The site considered here, on an XRE family transcriptional regulator from Clostridia, poses a problem of mixed chemistry. Its largely helical surface sets a tryptophan and several aliphatic side chains among threonines, asparagines and charges of both signs, so that an antibody Fv covering it meets oily and polar groups together. All structures and outcomes described below are computed, and none has been measured in the laboratory.

The target sequence is: MEVYKVIGCEMKNKGVTQTWVVNEANALDKSLNLTNNKLSAILSGKRKIAGEEFIALCRVLGLETHNFISKEKNASKAS

The starting Fv is: VH: EVQLVESGGGLVQPGGSLRLSCAASGYTVTNSLIHWVRQAPGKGLEWIGGIDFNDLQTIFSPKFKGRFTISADTSKNTAYLQMNSLRAEDTAVYYCARQYGTPGLDYWGQGTLVTVSS VL: DIQMTQSPSSLSASVGDRVTITCRASSSDPYDEVHWYQQKPGKAPKLLIYSTDDLESGVPSRFSGSRSGTDFTLTISSLQPEDFATYYCQQRRGPITFGQGTKVEIK

Predicted starting complex, target first:
Amino acid sequence: MEVYKVIGCEMKNKGVTQTWVVNEANALDKSLNLTNNKLSAILSGKRKIAGEEFIALCRVLGLETHNFISKEKNASKAS
Amino acid sequence: EVQLVESGGGLVQPGGSLRLSCAASGYTVTNSLIHWVRQAPGKGLEWIGGIDFNDLQTIFSPKFKGRFTISADTSKNTAYLQMNSLRAEDTAVYYCARQYGTPGLDYWGQGTLVTVSS
Amino acid sequence: DIQMTQSPSSLSASVGDRVTITCRASSSDPYDEVHWYQQKPGKAPKLLIYSTDDLESGVPSRFSGSRSGTDFTLTISSLQPEDFATYYCQQRRGPITFGQGTKVEIK
């Protein structure tokens, strides 16, 4: 599963919204300047996720590297 | 000037329904969430749920899902809390509060009192 | 859902005292953050600190927040007359929950 799909899946599992995630990520890394438009493009696969964005999103959502390594993602574990 | 104005509170009988409104202005409302938080007399704060004005997605406390619904009218920058099957324990001051730019609920309305009594 | 156990439920203090209030999360997620609110009688809550230790604009520097493990702490370094209020913590993950509140009263 693509990285952005794992992120989107976890947002749904945690019951959080896109604006909520943007606000949290920007609080963790004040230079990040994530926007709703940027995150929407990431989640649809139209924009590559930058390393700093990936780190911030993982911290916000409680994701670790093992959540992304296997094609059998563990996102369904939280549902 | 940022404003959140709640309205629609009042006296209602058990089993009744009430719709609260929260009109938001003075900032880019489409980049925010509006949350509903209630406080029973002499008690603590209790989160009900919220709505993201970017895409109208809602989030809910499991306690209130089913009896309460949240919606918005983007043309009016107004969020709504529809409360059904009201009970005496729903008596509280109901606040709307925004989340904008940073985490946390950084601006709160004045609250509107809902009293559920015969 | 993460439960926030706030302690103490109330305290009495004098102007000038150092006051600490603790919220304990039921989960040990290292990325958890907590927000802190002040509420005076008959008023809406006011955000003091977001994301554990970020001071909201216009809030006096005598307020600070910190974390140790699952314990999140609000500190008032030198209590002022306007600080007598009820304080709430809020966790930010999934469904939002508030602590039960800590009432700070004049001694």

Residues are numbered sequentially along each chain, not by an antibody scheme. Each candidate is made from, and compared with, the working design, meaning the best one so far.

The first candidate, heavy-chain N31A+Y100T, has much weaker predicted binding. Heavy-chain N31 only grazes target T19 and N36, and Y100 target N23, yet the altered Fv cannot be placed reliably. Such light contacts do not explain the loss, and neither substitution can be blamed alone.

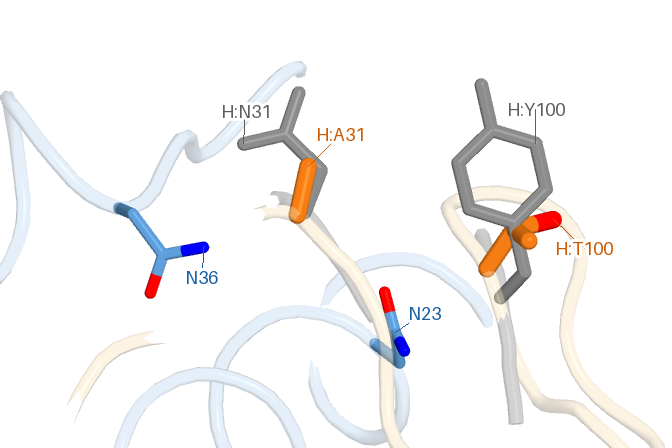
Heavy-chain N31A+Y100T is shown near target N23 and N36, with old side chains gray, new ones orange and target residues blue. Only one of the repeated predictions is pictured each time, with dashes for its possible hydrogen bonds; the text follows the consensus of the predictions, so the two can differ.

With light-chain R92I, the modelled interaction gets much weaker. This CDR-L3 arginine lies against target W20 and E24 and forms a salt bridge with the latter. Isoleucine is shorter and uncharged, which probably explains why no dependable binding mode remains.

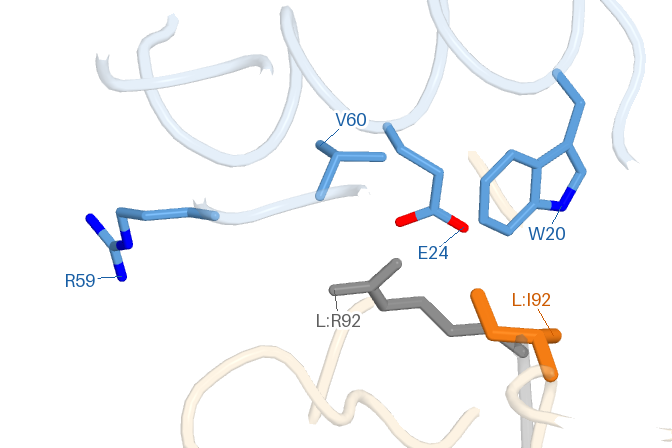
Light-chain R92I is overlaid on the earlier pose beside target W20, E24, R59 and V60.

Heavy-chain P103A has a strongly negative predicted effect. The CDR-H3 proline rests on target N23, E24 and A27, whereas alanine leaves the complex poorly defined. The ring may supply both contact surface and a restraint on the loop.

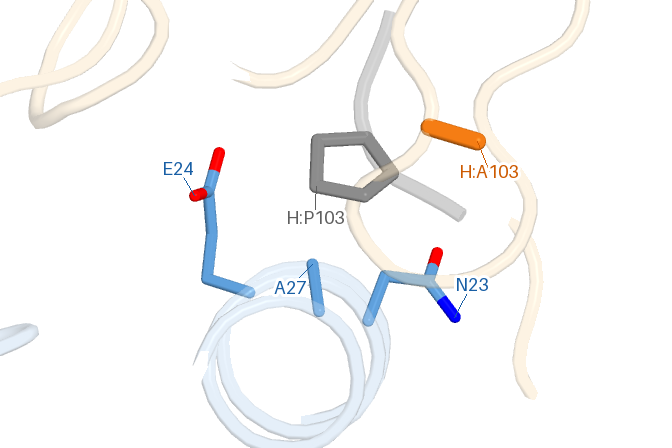
Heavy-chain P103A is overlaid on the earlier pose beside target N23, E24 and A27.

For heavy-chain S32N, predicted binding is far weaker. The CDR-H1 serine scarcely reaches target T19, and the asparagine variant has no reliable placement. The larger amide might disturb the loop, but the contacts give no clear cause.

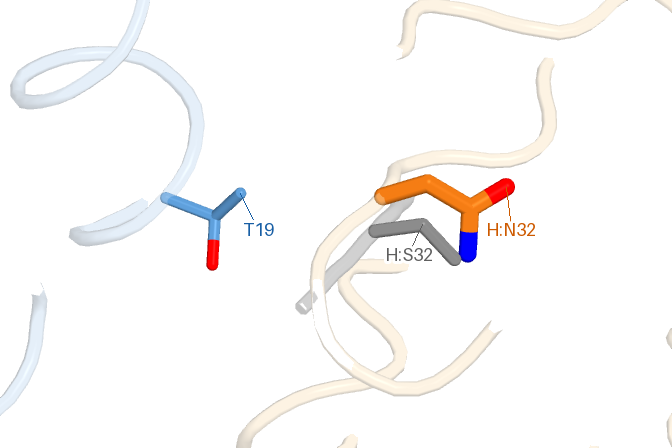
Heavy-chain S32N is shown near target T19.

Heavy-chain G101S+P103A makes the modelled interaction weaker. Position 101 loses its backbone hydrogen bond to target N23, and A103 keeps only the packing on target E24. Heavy-chain Q99 also loses its bond to target N23, and new bonds from heavy-chain N31 to target N23 and N36 apparently do not compensate. The penalty is milder than for P103A alone, suggesting that serine partly cushions the loss of proline.

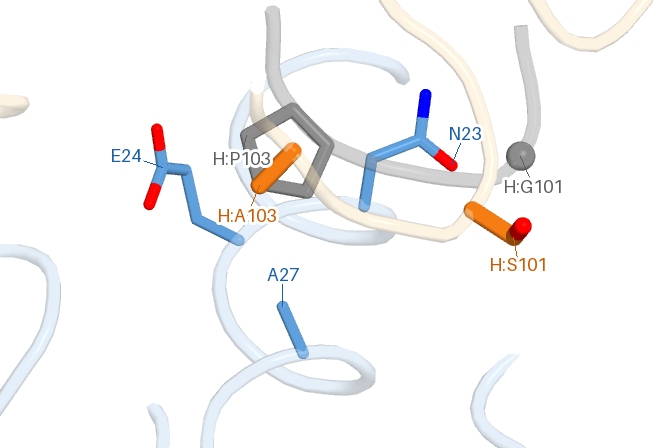
Heavy-chain G101S+P103A is shown with target N23, E24 and A27.

The predicted effect of heavy-chain L33Q is strongly negative. The CDR-H1 leucine sits against target T17, T19 and W20, while glutamine yields no trustworthy complex. A polar amide is plausibly a poor partner for threonine methyl groups and an indole ring.

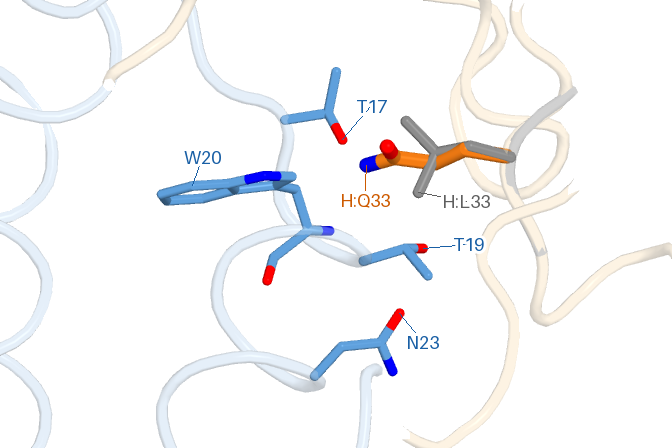
Heavy-chain L33Q is overlaid on the earlier pose beside target T17, T19, W20 and N23.

Heavy-chain N54S gives weaker predicted binding. This CDR-H2 position trades packing against target N36 for a hydrogen bond to target T19, and light-chain R93 loses its bond to the backbone of target V60. The new hydrogen bond seems to be worth less than the contacts surrendered.

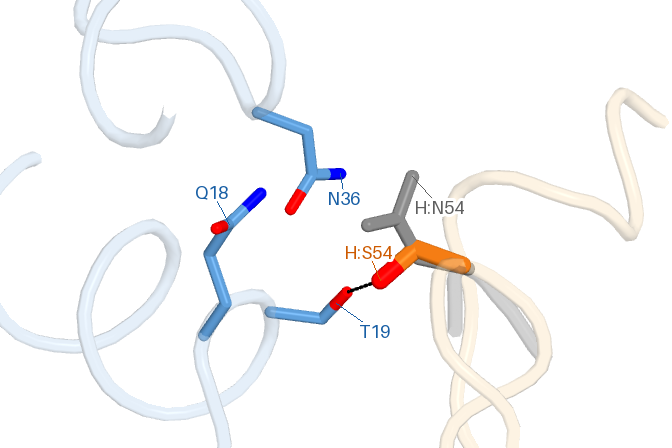
Heavy-chain N54S is shown with target Q18, T19 and N36.

With light-chain G94P, the modelled interaction gets stronger. The CDR-L3 glycine merely brushes target K14 and V16, whereas proline packs against target V16 and W20. Its ring probably covers this hydrophobic patch while stiffening the loop. The gain comes although heavy-chain L33 loses its packing on target T17, and light-chain R92 its packing on target W20; heavy-chain N31 meanwhile gains a hydrogen bond to target N36. G94P enters the working design.

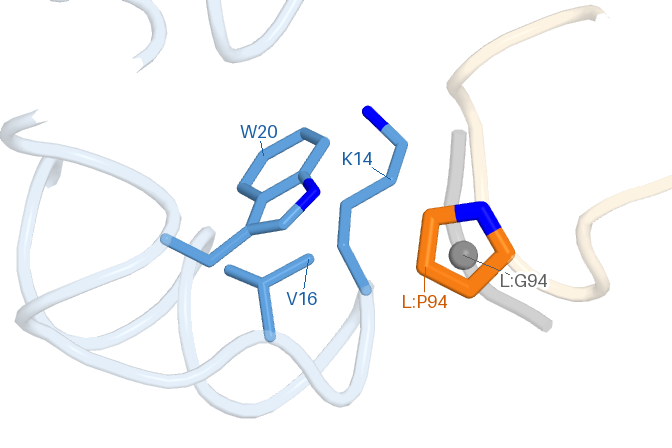
Light-chain G94P is shown with target K14, V16 and W20.

Light-chain R92D makes predicted binding much weaker. Aspartate removes the salt bridge to target E24, and the Fv no longer settles into a credible position. In the earlier arrangement it would face that glutamate with a like charge, so repulsion may add to the loss.

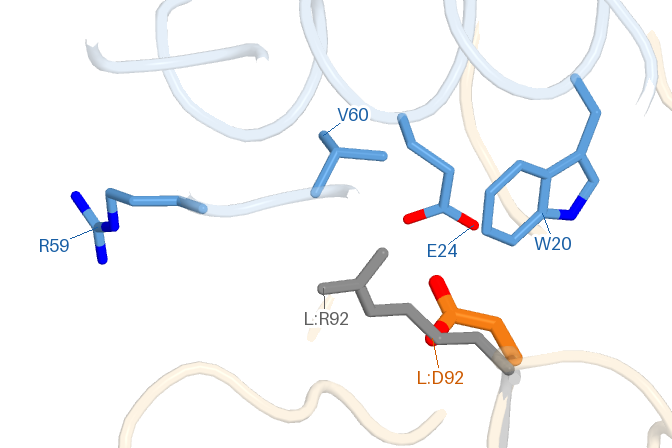
Light-chain R92D is overlaid on the earlier pose beside target W20, E24, R59 and V60.

For heavy-chain Q99M + light-chain D54W, the predicted effect is strongly negative. Methionine packs against target W20, which glutamine hardly touches, and the CDR-L2 tryptophan replaces a salt bridge to target K30 with packing on that lysine. Light-chain Y50 gains a hydrogen bond to target K30, while heavy-chain N31 loses its bond to target N36. These exchanges do not readily explain so large a decline, and the two substitutions cannot be separated.

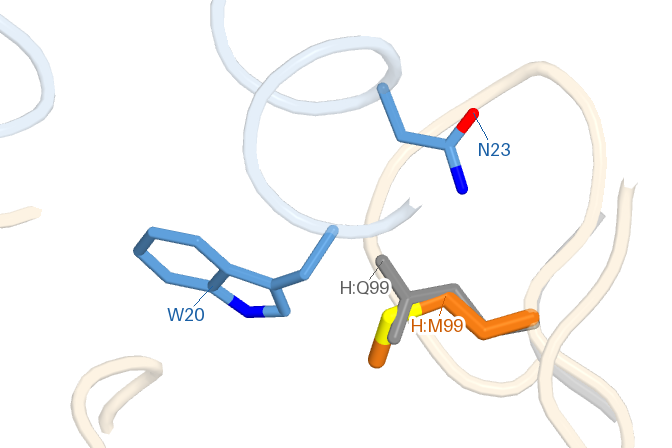
Heavy-chain Q99M is shown with target W20 and N23.

Heavy-chain Y100W + light-chain R92E leaves the modelled interaction far weaker. Heavy-chain Y100 has no persistent target contact beforehand, light-chain R92 pairs with target E24, and the candidate has no well-defined binding mode. The charge reversal is a likely cause, given R92D, although the tryptophan may contribute.

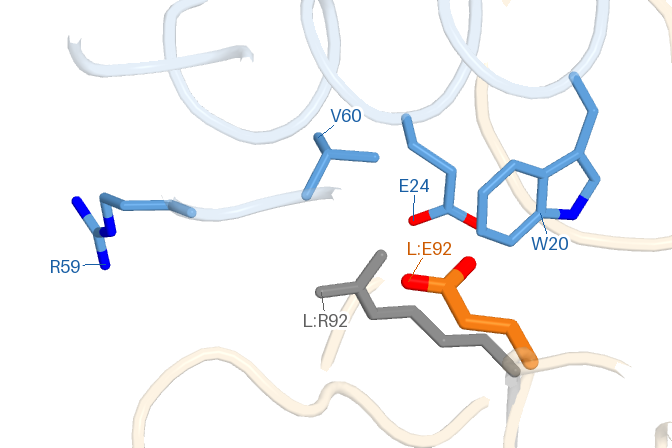
Light-chain R92E is overlaid on the earlier pose beside target W20, E24, R59 and V60.

Light-chain E33L has a positive predicted effect. Both side chains at this CDR-L1 position lie against target L28, so the gain probably reflects better matched chemistry: leucine meets leucine without burying a carboxylate. Heavy-chain N31 loses its hydrogen bond to target N36, evidently a tolerable cost. E33L joins G94P in the working design.

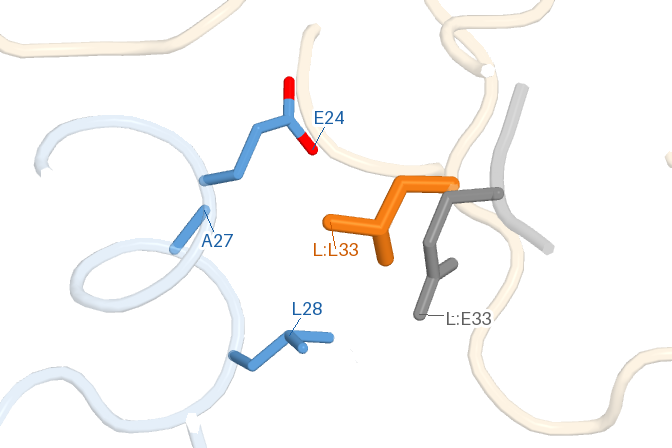
Light-chain E33L is shown with target E24, A27 and L28.

With light-chain S51F, predicted binding is much weaker. The CDR-L2 serine only skims target A27, while phenylalanine spreads over target E24, A27 and L28. However, heavy-chain P103 loses its packing on target E24, light-chain L33 its packing on target L28, and light-chain D54 its salt bridge to target K30. The ring appears to win its contacts by crowding out its neighbours.

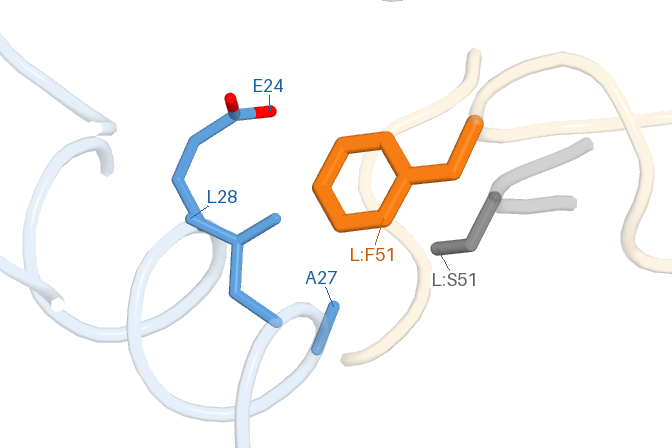
Light-chain S51F is shown with target E24, A27 and L28.

Heavy-chain N31Q leaves the modelled interaction essentially unchanged. Asparagine lightly touches target T19 and N36, and glutamine only T19, as might be expected of a conservative change at the rim. The working design keeps asparagine.

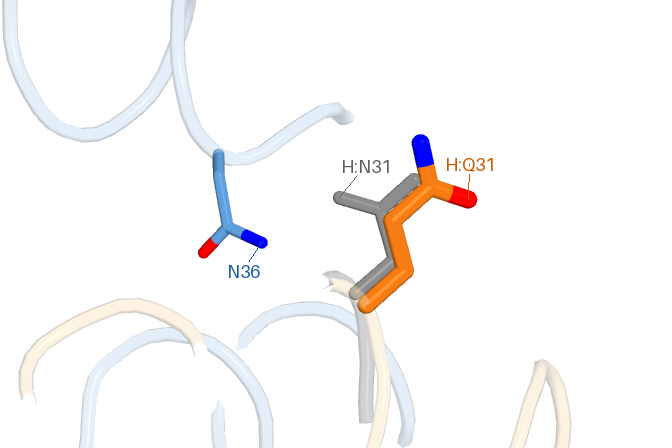
Heavy-chain N31Q is shown near target N36.

For heavy-chain Q99E+G101L, predicted binding is stronger. In the working design, heavy-chain Q99 makes only glancing contact with target W20, N23 and E24; glutamate forms a hydrogen bond to N23, whose amide can donate to a carboxylate. Leucine, like the glycine before it, hardly meets target N23. Light-chain Y31 gains packing on target L28, and light-chain R92 shifts its packing from target E24 to W20. The new bond or a reshaped CDR-H3 could be responsible, and the substitutions are carried forward together without separate credit.

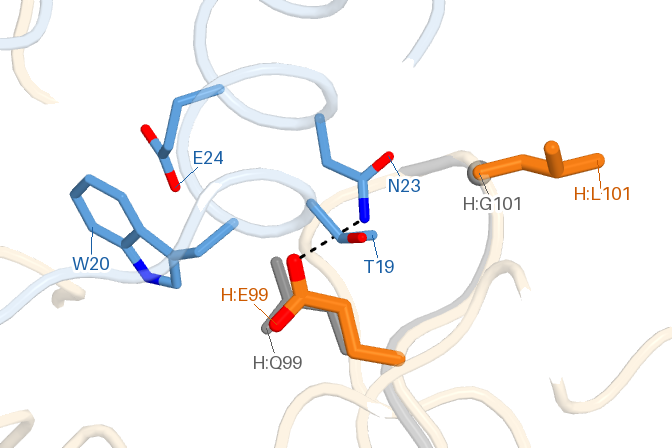
Heavy-chain Q99E+G101L is shown with target T19, W20, N23 and E24.

The predicted effect of light-chain D54S is about neutral. Serine gives up the salt bridge to target K30 and makes no lasting contact in its place. That ion pair therefore seems to contribute little, perhaps because water competes for both charges. The working design retains aspartate.

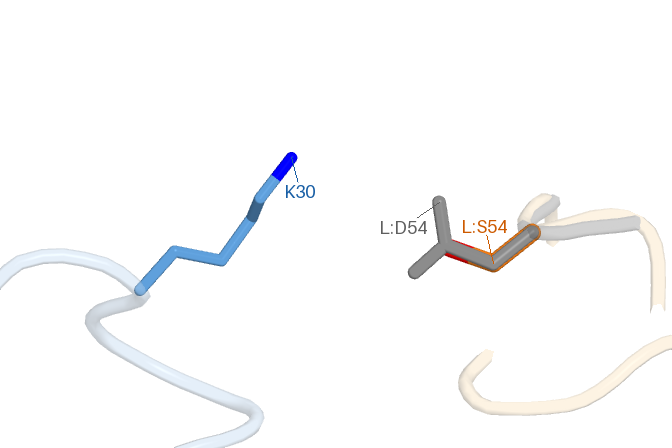
Light-chain D54S is shown near target K30.

The best design overall combines heavy-chain Q99E+G101L with light-chain E33L+G94P. Its predicted binding is much stronger than that of the starting Fv, and its interface is modelled with confidence.

Its sequence is: VH: EVQLVESGGGLVQPGGSLRLSCAASGYTVTNSLIHWVRQAPGKGLEWIGGIDFNDLQTIFSPKFKGRFTISADTSKNTAYLQMNSLRAEDTAVYYCAREYLTPGLDYWGQGTLVTVSS VL: DIQMTQSPSSLSASVGDRVTITCRASSSDPYDLVHWYQQKPGKAPKLLIYSTDDLESGVPSRFSGSRSGTDFTLTISSLQPEDFATYYCQQRRPPITFGQGTKVEIK

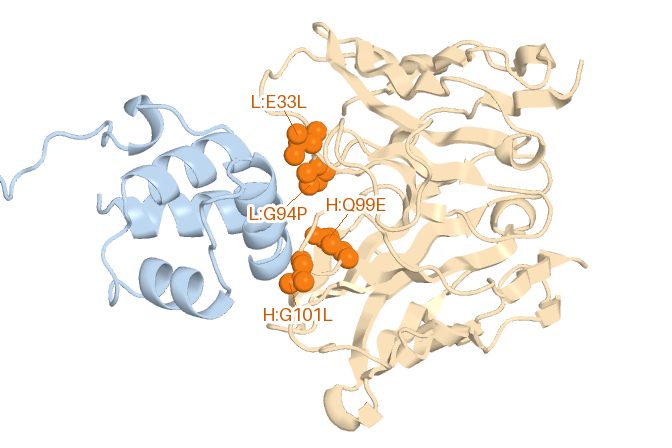
The whole final complex is shown with the target pale blue, the binder pale orange and side chains that differ from the start as orange spheres.

The predictions favor a binder that meets this target's hydrophobic patches with moderately sized nonpolar side chains: light-chain P94 against target V16 and W20, heavy-chain L33 against target T19 and W20, light-chain L33 against target A27 and L28, and heavy-chain P103 against target A27. Among polar residues, they favor arginine at light-chain 92 opposite target E24, and asparagine over serine at heavy-chain 54 beside target N36. Heavy-chain E99, bonded to target N23, is favored in combination with L101. Heavy-chain D52 hydrogen-bonds to target T17 and T19 in both the starting and final models, although no candidate tests it.

The predictions disfavor removing or reversing the charge at light-chain 92, placing a polar amide at heavy-chain 33, trimming the proline at heavy-chain 103, and enlarging the serines at heavy-chain 32 or light-chain 51. They tolerate glutamine at heavy-chain 31 and serine at light-chain 54. On this surface, they appear to reward a chemical match that fits the available space more than added contact alone.